User: The target is a bacterial DUF2867 domain-containing protein: MLIDQLLPNFDIQARYQIDIDAPVERAYAVARHHDMRDSFIIRWLCRLRGLPKSSLTFEGMFKLGFVQLADKPSQEIVFGLVGRFWTPSPQILRIQADDFLTFNQPGFAKVVGNIAFMPRSDAMGVRVSTETRVRCFGNSSRRAFRLYWLLIAPFSGIIRKEWLRLIKHRAEAR
The starting design is a 65-residue minibinder: MTLKELYELYAKNKGNPYARFKIAGEIFEKAEKIDPDSEEAKQAYKVFWGAAQDFAEYYIESDNN

Predicted structure:
Amino acid sequence: MLIDQLLPNFDIQARYQIDIDAPVERAYAVARHHDMRDSFIIRWLCRLRGLPKSSLTFEGMFKLGFVQLADKPSQEIVFGLVGRFWTPSPQILRIQADDFLTFNQPGFAKVVGNIAFMPRSDAMGVRVSTETRVRCFGNSSRRAFRLYWLLIAPFSGIIRKEWLRLIKHRAEAR
Amino acid sequence: MTLKELYELYAKNKGNPYARFKIAGEIFEKAEKIDPDSEEAKQAYKVFWGAAQDFAEYYIESDNN
Repeated sequence: MLIDQLLPNFDIQARYQIDIDAPVERAYAVARHHDMRDSFIIRWLCRLRGLPKSSLTFEGMFKLGFVQLADKPSQEIVFGLVGRFWTPSPQILRIQADDFLTFNQPGFAKVVGNIAFMPRSDAMGVRVSTETRVRCFGNSSRRAFRLYWLLIAPFSGIIRKEWLRLIKHRAEAR
Repeated sequence: MTLKELYELYAKNKGNPYARFKIAGEIFEKAEKIDPDSEEAKQAYKVFWGAAQDFAEYYIESDNN
């Protein structure tokens, strides 16, 4: 997994998966061009966190400040974000992919997320997973983020499960 | 729909966290569009947050089935 190379050490981990009855190439294409704007669940949970509706597409998340770290077609896409997410006015740093691996400034956290595609043994389907890893730099930021995570983890989980459900629905559509 | 009509619909859906969360988001969006600094917008945000918490509990229970 490319995510293991990009953020092997982390303070927080969450993983979700779904089985999709579609070819891996189709599931990848749907995920690579995702659009979550039609889900009121995702829209409202993101709205509560102050995220604009425009950030709910694959392209829109990069305008928010995500950087693509890796893209291995039909296998894994990895994206990253750097910021102080636990503050009322979260600071998201614009960072290049080349600088992400070495970034370690105290007071910030790095987030790495993936979507991975594993062909199922039944040959007609794919297991699609998403993993989120967070590494905090500095003990003060780590403690603050852990408290913040207790508050938002259930909502983050719902967003990830709904995202996977949307990919399944669209990949299985004729 | 007016804010008054949306709050009436919200009340009608007591016991339905899914419907209430959807309606509460609409209430907040409308209140914020009218005046984002108003007490009405602040109250709508509180209702929205509470509905989100109730929905999250409902969603987690449903997902375990």
Where do they meet?

Model: Binder helices 2 and 3 cover a helical patch of the target, with hydrophobic F40, I41, W44, L45, L48, F155 and I158 alongside charged R47 and K161. Every structure and binding outcome here comes from computation rather than experiment.

User: Binder G50, in helix 3, has no steady target contact. What does G50Q do to binding strength?

Model: Predicted strength falls sharply, and no reliable bound arrangement emerges. The contacts don't explain why.

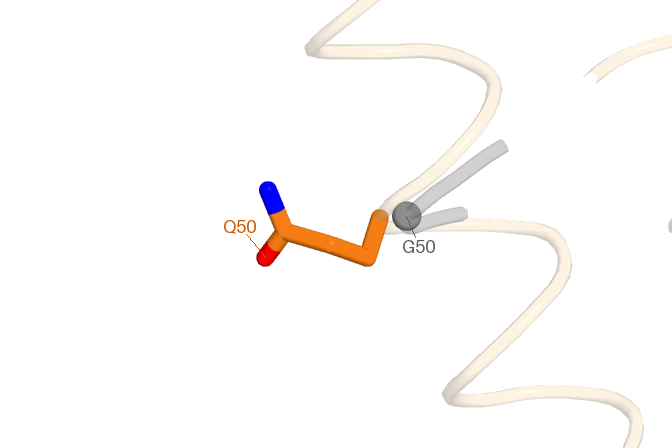
G50Q has no target residue close enough to draw; close-ups show old side chains gray, new ones orange and target residues blue. In every panel, a dashed line is a polar contact in that particular model; some don't hold up in repeat predictions, and the text doesn't count them.

User: In helix 3, F48 rests against target W44, R47 and L48, while I60 grazes target P154. Is binding gained or reduced with F48L plus I60Y?

Model: Gained, by prediction, making this the best design so far. The leucine keeps target W44 and L48. The tyrosine lies against target P154 and I158 and hydrogen-bonds to their backbone. Binder F28 now reaches target W44, while binder K22 loses its backbone hydrogen bond there. The tyrosine's reach may help, but neither mutation is tested alone.

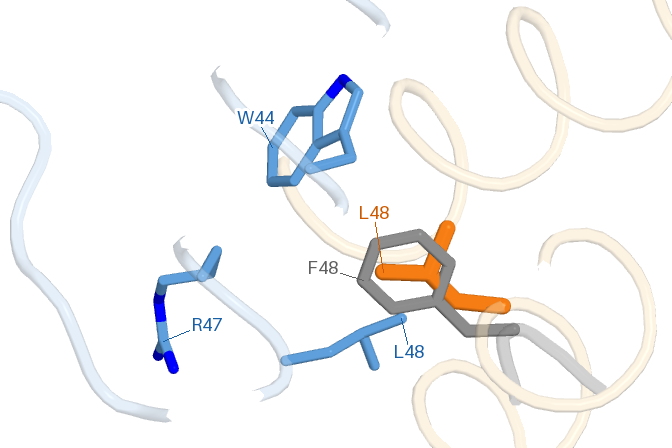
F48L beside target W44, R47 and L48.

User: Building on that, how would Y18W change engagement? Binder Y18, in helix 2, touches target F40.

Model: It greatly weakens modelled engagement, leaving no dependable pose. The larger, rigid indole may fit poorly there.

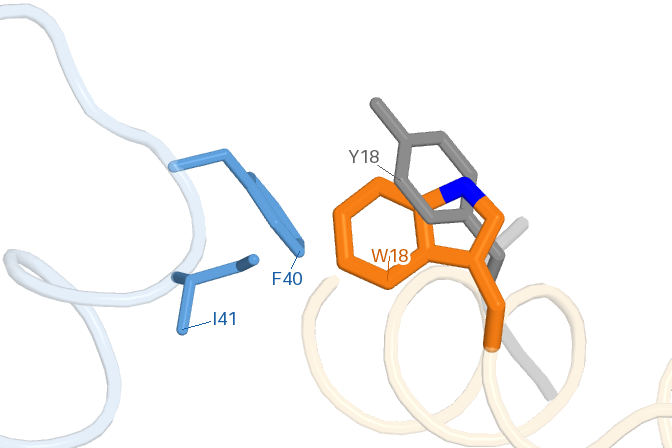
Y18W beside target F40 and I41.

User: Binder Y18 meets target F40, and binder L48 meets target W44 and L48. Is Y18L with L48I good or bad news?

Model: Bad news: predicted binding suffers heavily, with no convincing complex. Either reshaped side chain could disturb the packing.

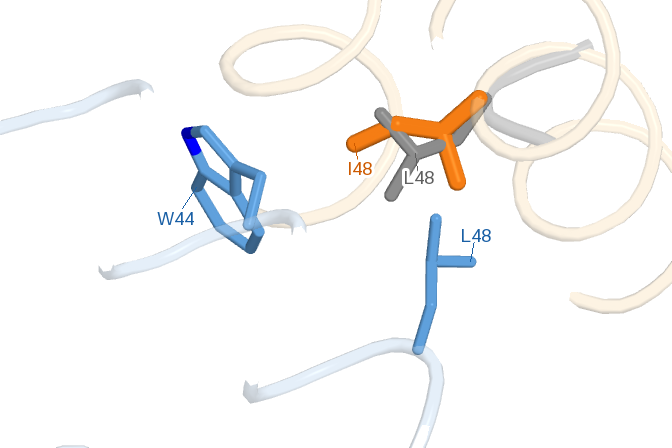
L48I overlaid on the earlier pose, with target W44 and L48.

User: A56, in helix 3, touches target F155. Should A56V keep, gain or lose binding?

Model: It is expected to gain, and becomes the best design so far. Valine contacts both target F155 and I158, although binder W49 loses target F155. Its extra methyl groups probably fill spare hydrophobic space.

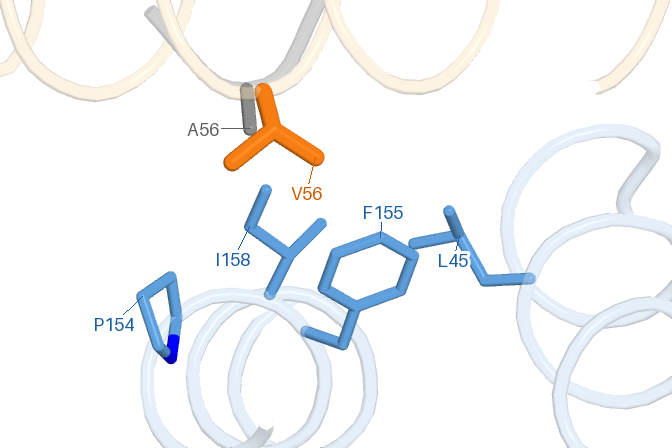
A56V among target L45, P154, F155 and I158.

User: G25, in helix 2, just brushes target W44. What is the impact of G25L?

Model: Computed binding strength drops steeply, and the binder's placement becomes uncertain. Glycine may leave room for the target's tryptophan that leucine takes away.

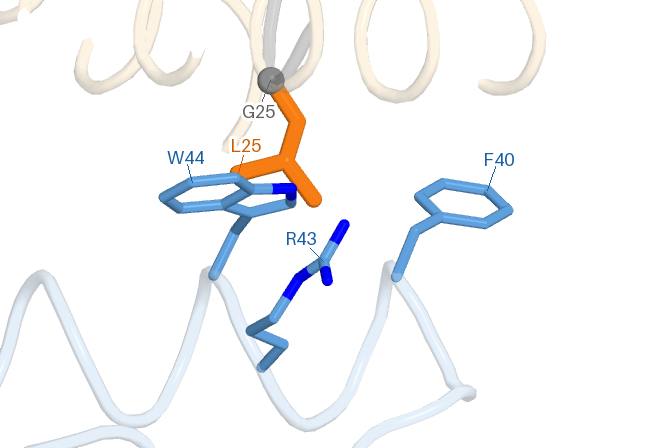
G25L overlaid on the earlier pose, with target F40, R43 and W44.

User: Binder E29 forms a salt bridge with target R43 and touches target W44, binder Y45 meets target L48, and the binder's terminal N65 has no steady partner. Is binding gained or reduced with E29R, Y45A and N65D?

Model: Greatly reduced in the prediction, with no trustworthy pose. Charge repulsion and lost aromatic packing are plausible causes, but this candidate cannot separate them.

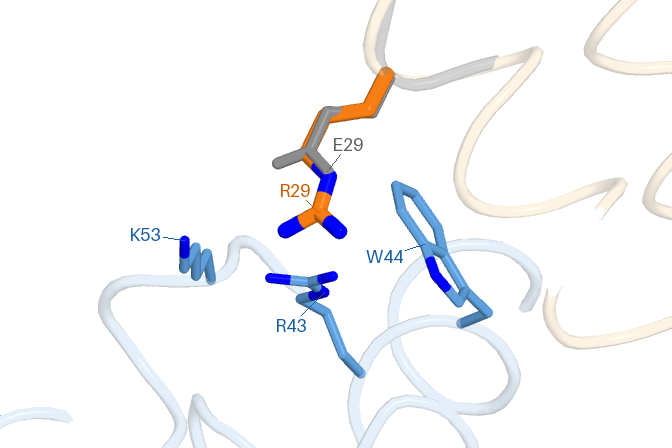
E29R overlaid on the earlier pose, with target R43, W44 and K53.

User: How would Y18R, replacing the tyrosine against target F40, change engagement?

Model: Predicted engagement is about the same, so the best design so far stands. Arginine also lies against target F40, suggesting that its flexible chain can substitute for the ring.

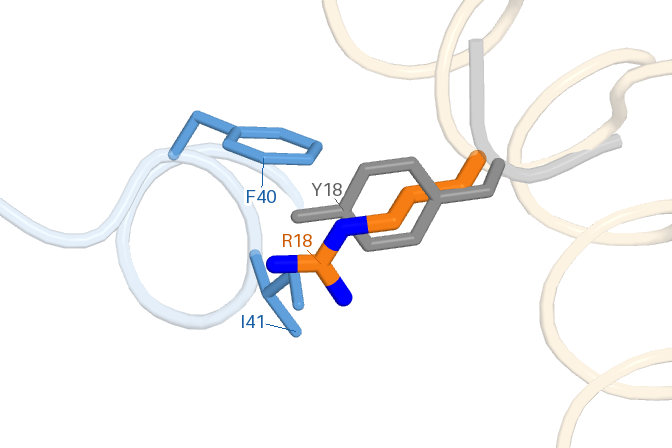
Y18R beside target F40 and I41.

User: Binder L48 contacts target W44 and L48. Is L48I alone good or bad news?

Model: Bad news: modelled binding is far weaker. Isoleucine keeps target W44 but loses target L48. Binder Y18 shifts from target F40 to I41, binder E29 loses target R43, and binder F55 loses target I158, though binder Y60 gains a hydrogen bond to that residue's backbone. Branching nearer the main chain seems to unsettle the wider fit.

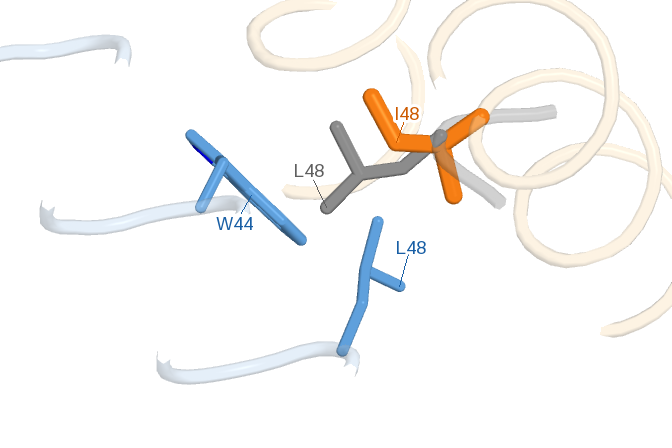
L48I beside target W44 and L48.

User: Binder G25 grazes target W44, binder L48 meets target W44 and L48, and binder V56 meets target F155 and I158. Should G25N, L48I and V56P together keep, gain or lose binding?

Model: A large loss is expected, with no reliable complex. L48I is already harmful alone, while proline may distort helix 3 and asparagine may crowd target W44.

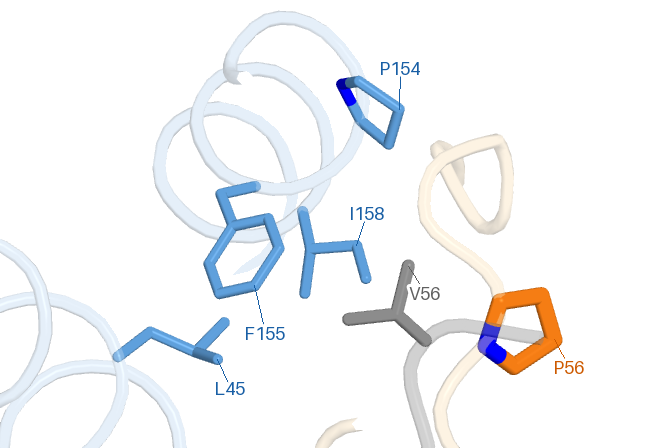
V56P overlaid on the earlier pose, with target L45, P154, F155 and I158.

User: Binder Y18 touches target F40; binder F21 nestles among target F40, I41, W44 and L45; binder Y59 meets target I158 and K161 and hydrogen-bonds to target R165. What do Y18W, F21L and Y59K do?

Model: Predicted binding strength decreases sharply, without a settled pose. Y18W could suffice, though removing the other rings may add to the loss.

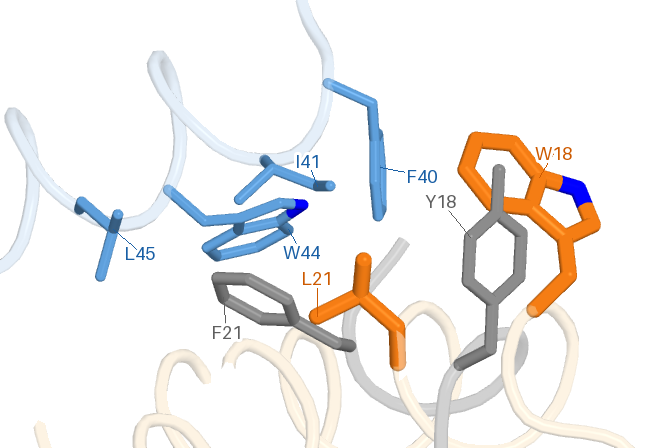
F21L and Y18W beside target F40, I41, W44 and L45.

User: Binder Y18 and K22 both touch target F40, and binder Y59 reaches target I158, K161 and R165. Is binding gained or reduced with Y18E, K22A and Y59R?

Model: Much reduced, as modelled, and the docking is uncertain. Packing around target F40 may suffer, and the new arginine may be repelled by target K161 and R165.

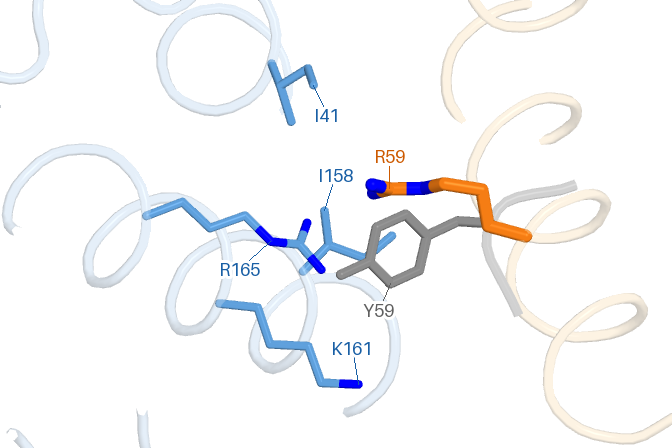
Y59R overlaid on the earlier pose, with target I41, I158, K161 and R165.

User: In helix 3, F55 contacts target I41 and I158, and D63 pairs with target K161. How would F55I with D63S change engagement?

Model: Computed engagement weakens greatly, with no credible placement. Losing the ring's reach, the salt bridge or both could be responsible.

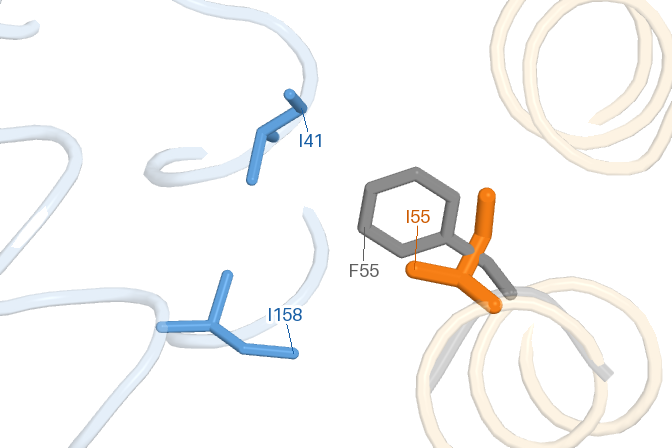
F55I overlaid on the earlier pose, with target I41 and I158.

User: Binder Y45 leans on target L48, and binder D63 pairs with target K161. Is Y45D with D63N good or bad news?

Model: Bad news: predicted binding suffers. The new aspartate forms a salt bridge with target R47, but the asparagine has no steady partner. Binder E32, L48 and Y59 lose target R47, L48 and R165, respectively. The new bridge apparently cannot offset those losses.

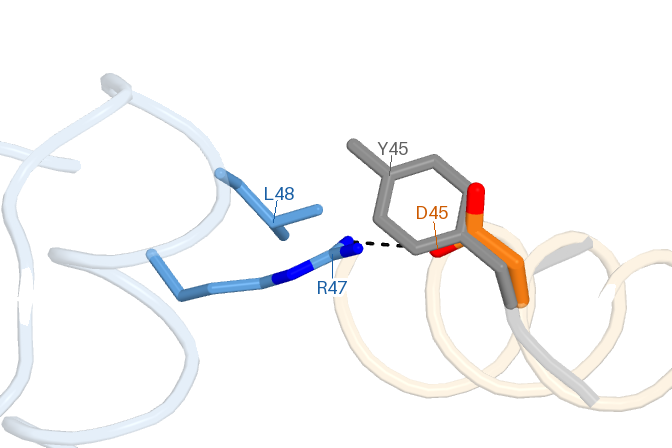
Y45D beside target R47 and L48.

User: Binder Y59 contacts target I158, K161 and R165, while binder Y60 contacts target P154 and I158. Should Y59E with Y60F keep, gain or lose binding?

Model: It is expected to lose heavily, with no clear bound arrangement. Glutamate lacks the ring, and phenylalanine lacks the hydroxyl that bonds to the backbone of target P154. Either could matter.

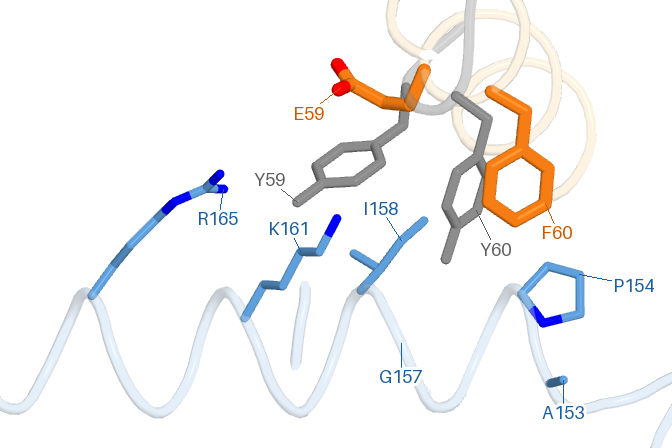
Y60F and Y59E overlaid on the earlier pose, with target A153, P154, G157, I158, K161 and R165.

User: Binder Y18 touches target F40, while K33 in a binder loop and A41 in helix 3 have no steady target contacts. What is the impact of Y18R, K33D and A41Y?

Model: Predicted binding strength increases, giving a new best design so far. Arginine keeps target F40, aspartate has no steady partner, and tyrosine hydrogen-bonds to target R47, though binder Y59 loses its bond to target R165. Y18R alone is neutral, so the new hydrogen bond is a plausible cause, but K33D may contribute.

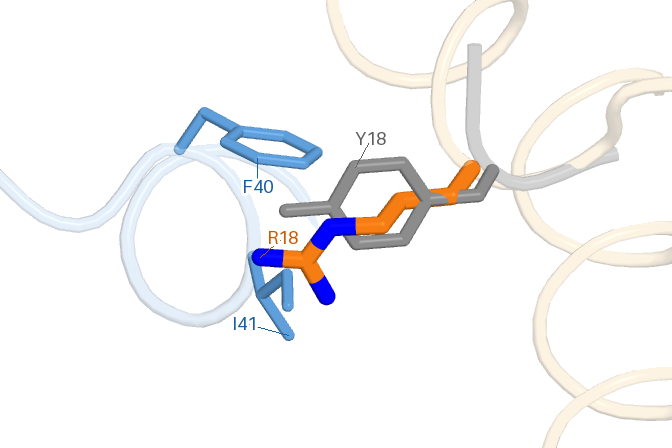
Y18R beside target F40 and I41.

User: F21, in helix 2, sits against target F40, W44 and L45. Is binding gained or reduced with F21R?

Model: Severely reduced, by prediction, with no dependable pose. Burying a charge among those hydrophobic residues is probably costly.

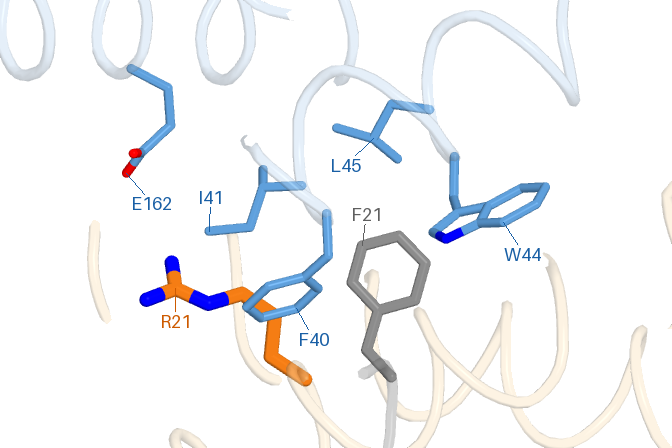
F21R overlaid on the earlier pose, with target F40, I41, W44, L45 and E162.

User: Binder W49 touches target L48, and binder Y60 holds target P154 and I158. How would W49I with Y60E change engagement?

Model: It weakens modelled engagement. Isoleucine only skims target L48, and glutamate only skims target P154, without the backbone hydrogen bond. The smaller side chains probably cover this surface less well.

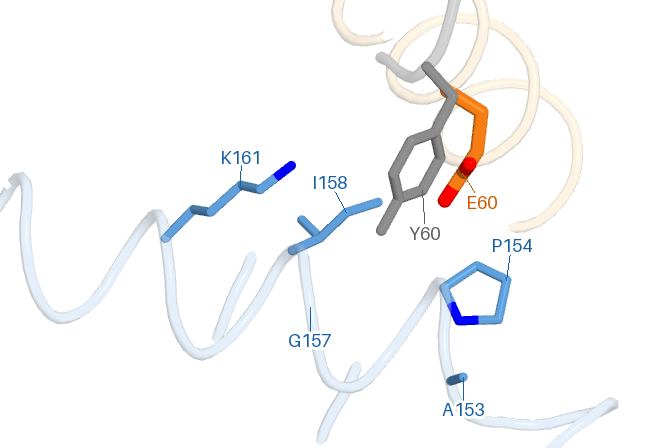
Y60E beside target A153, P154, G157, I158 and K161.

User: Which candidate is best overall?

Model: The one carrying Y18R, K33D, A41Y, F48L, A56V and I60Y, predicted to bind far better than the start: MTLKELYELYAKNKGNPRARFKIAGEIFEKAEDIDPDSEEYKQAYKVLWGAAQDFVEYYYESDNN

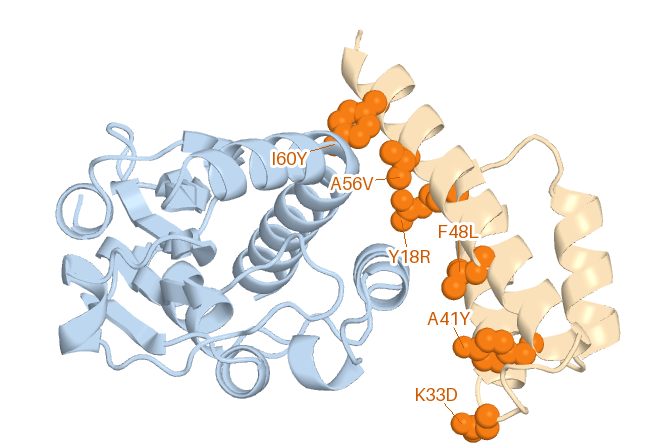
The final complex, with the target pale blue, the binder pale orange and side chains that differ from the start as orange spheres.

User: What does this target want from a binder?

Model: The predictions favor a closely fitted hydrophobic core. Binder F21, F28 and L48 surround target W44, and binder Y45 and W49 cover target L48. Further along, the binder's compact V56 and aromatic F55, Y59 and Y60 cover target I41, P154, F155 and I158.

Around that core, the favored design pairs its acidic E29, E32 and D63 with target R43, R47 and K161, and its Y41 hydrogen-bonds to target R47. Binder position 18 accepts tyrosine or arginine. Many of these preferences rest on contacts or combined mutations, so they remain tentative.

The clearest things to avoid come from single mutations in the binder: tryptophan at 18, arginine at 21, leucine in place of glycine at 25, isoleucine at 48 and glutamine at 50.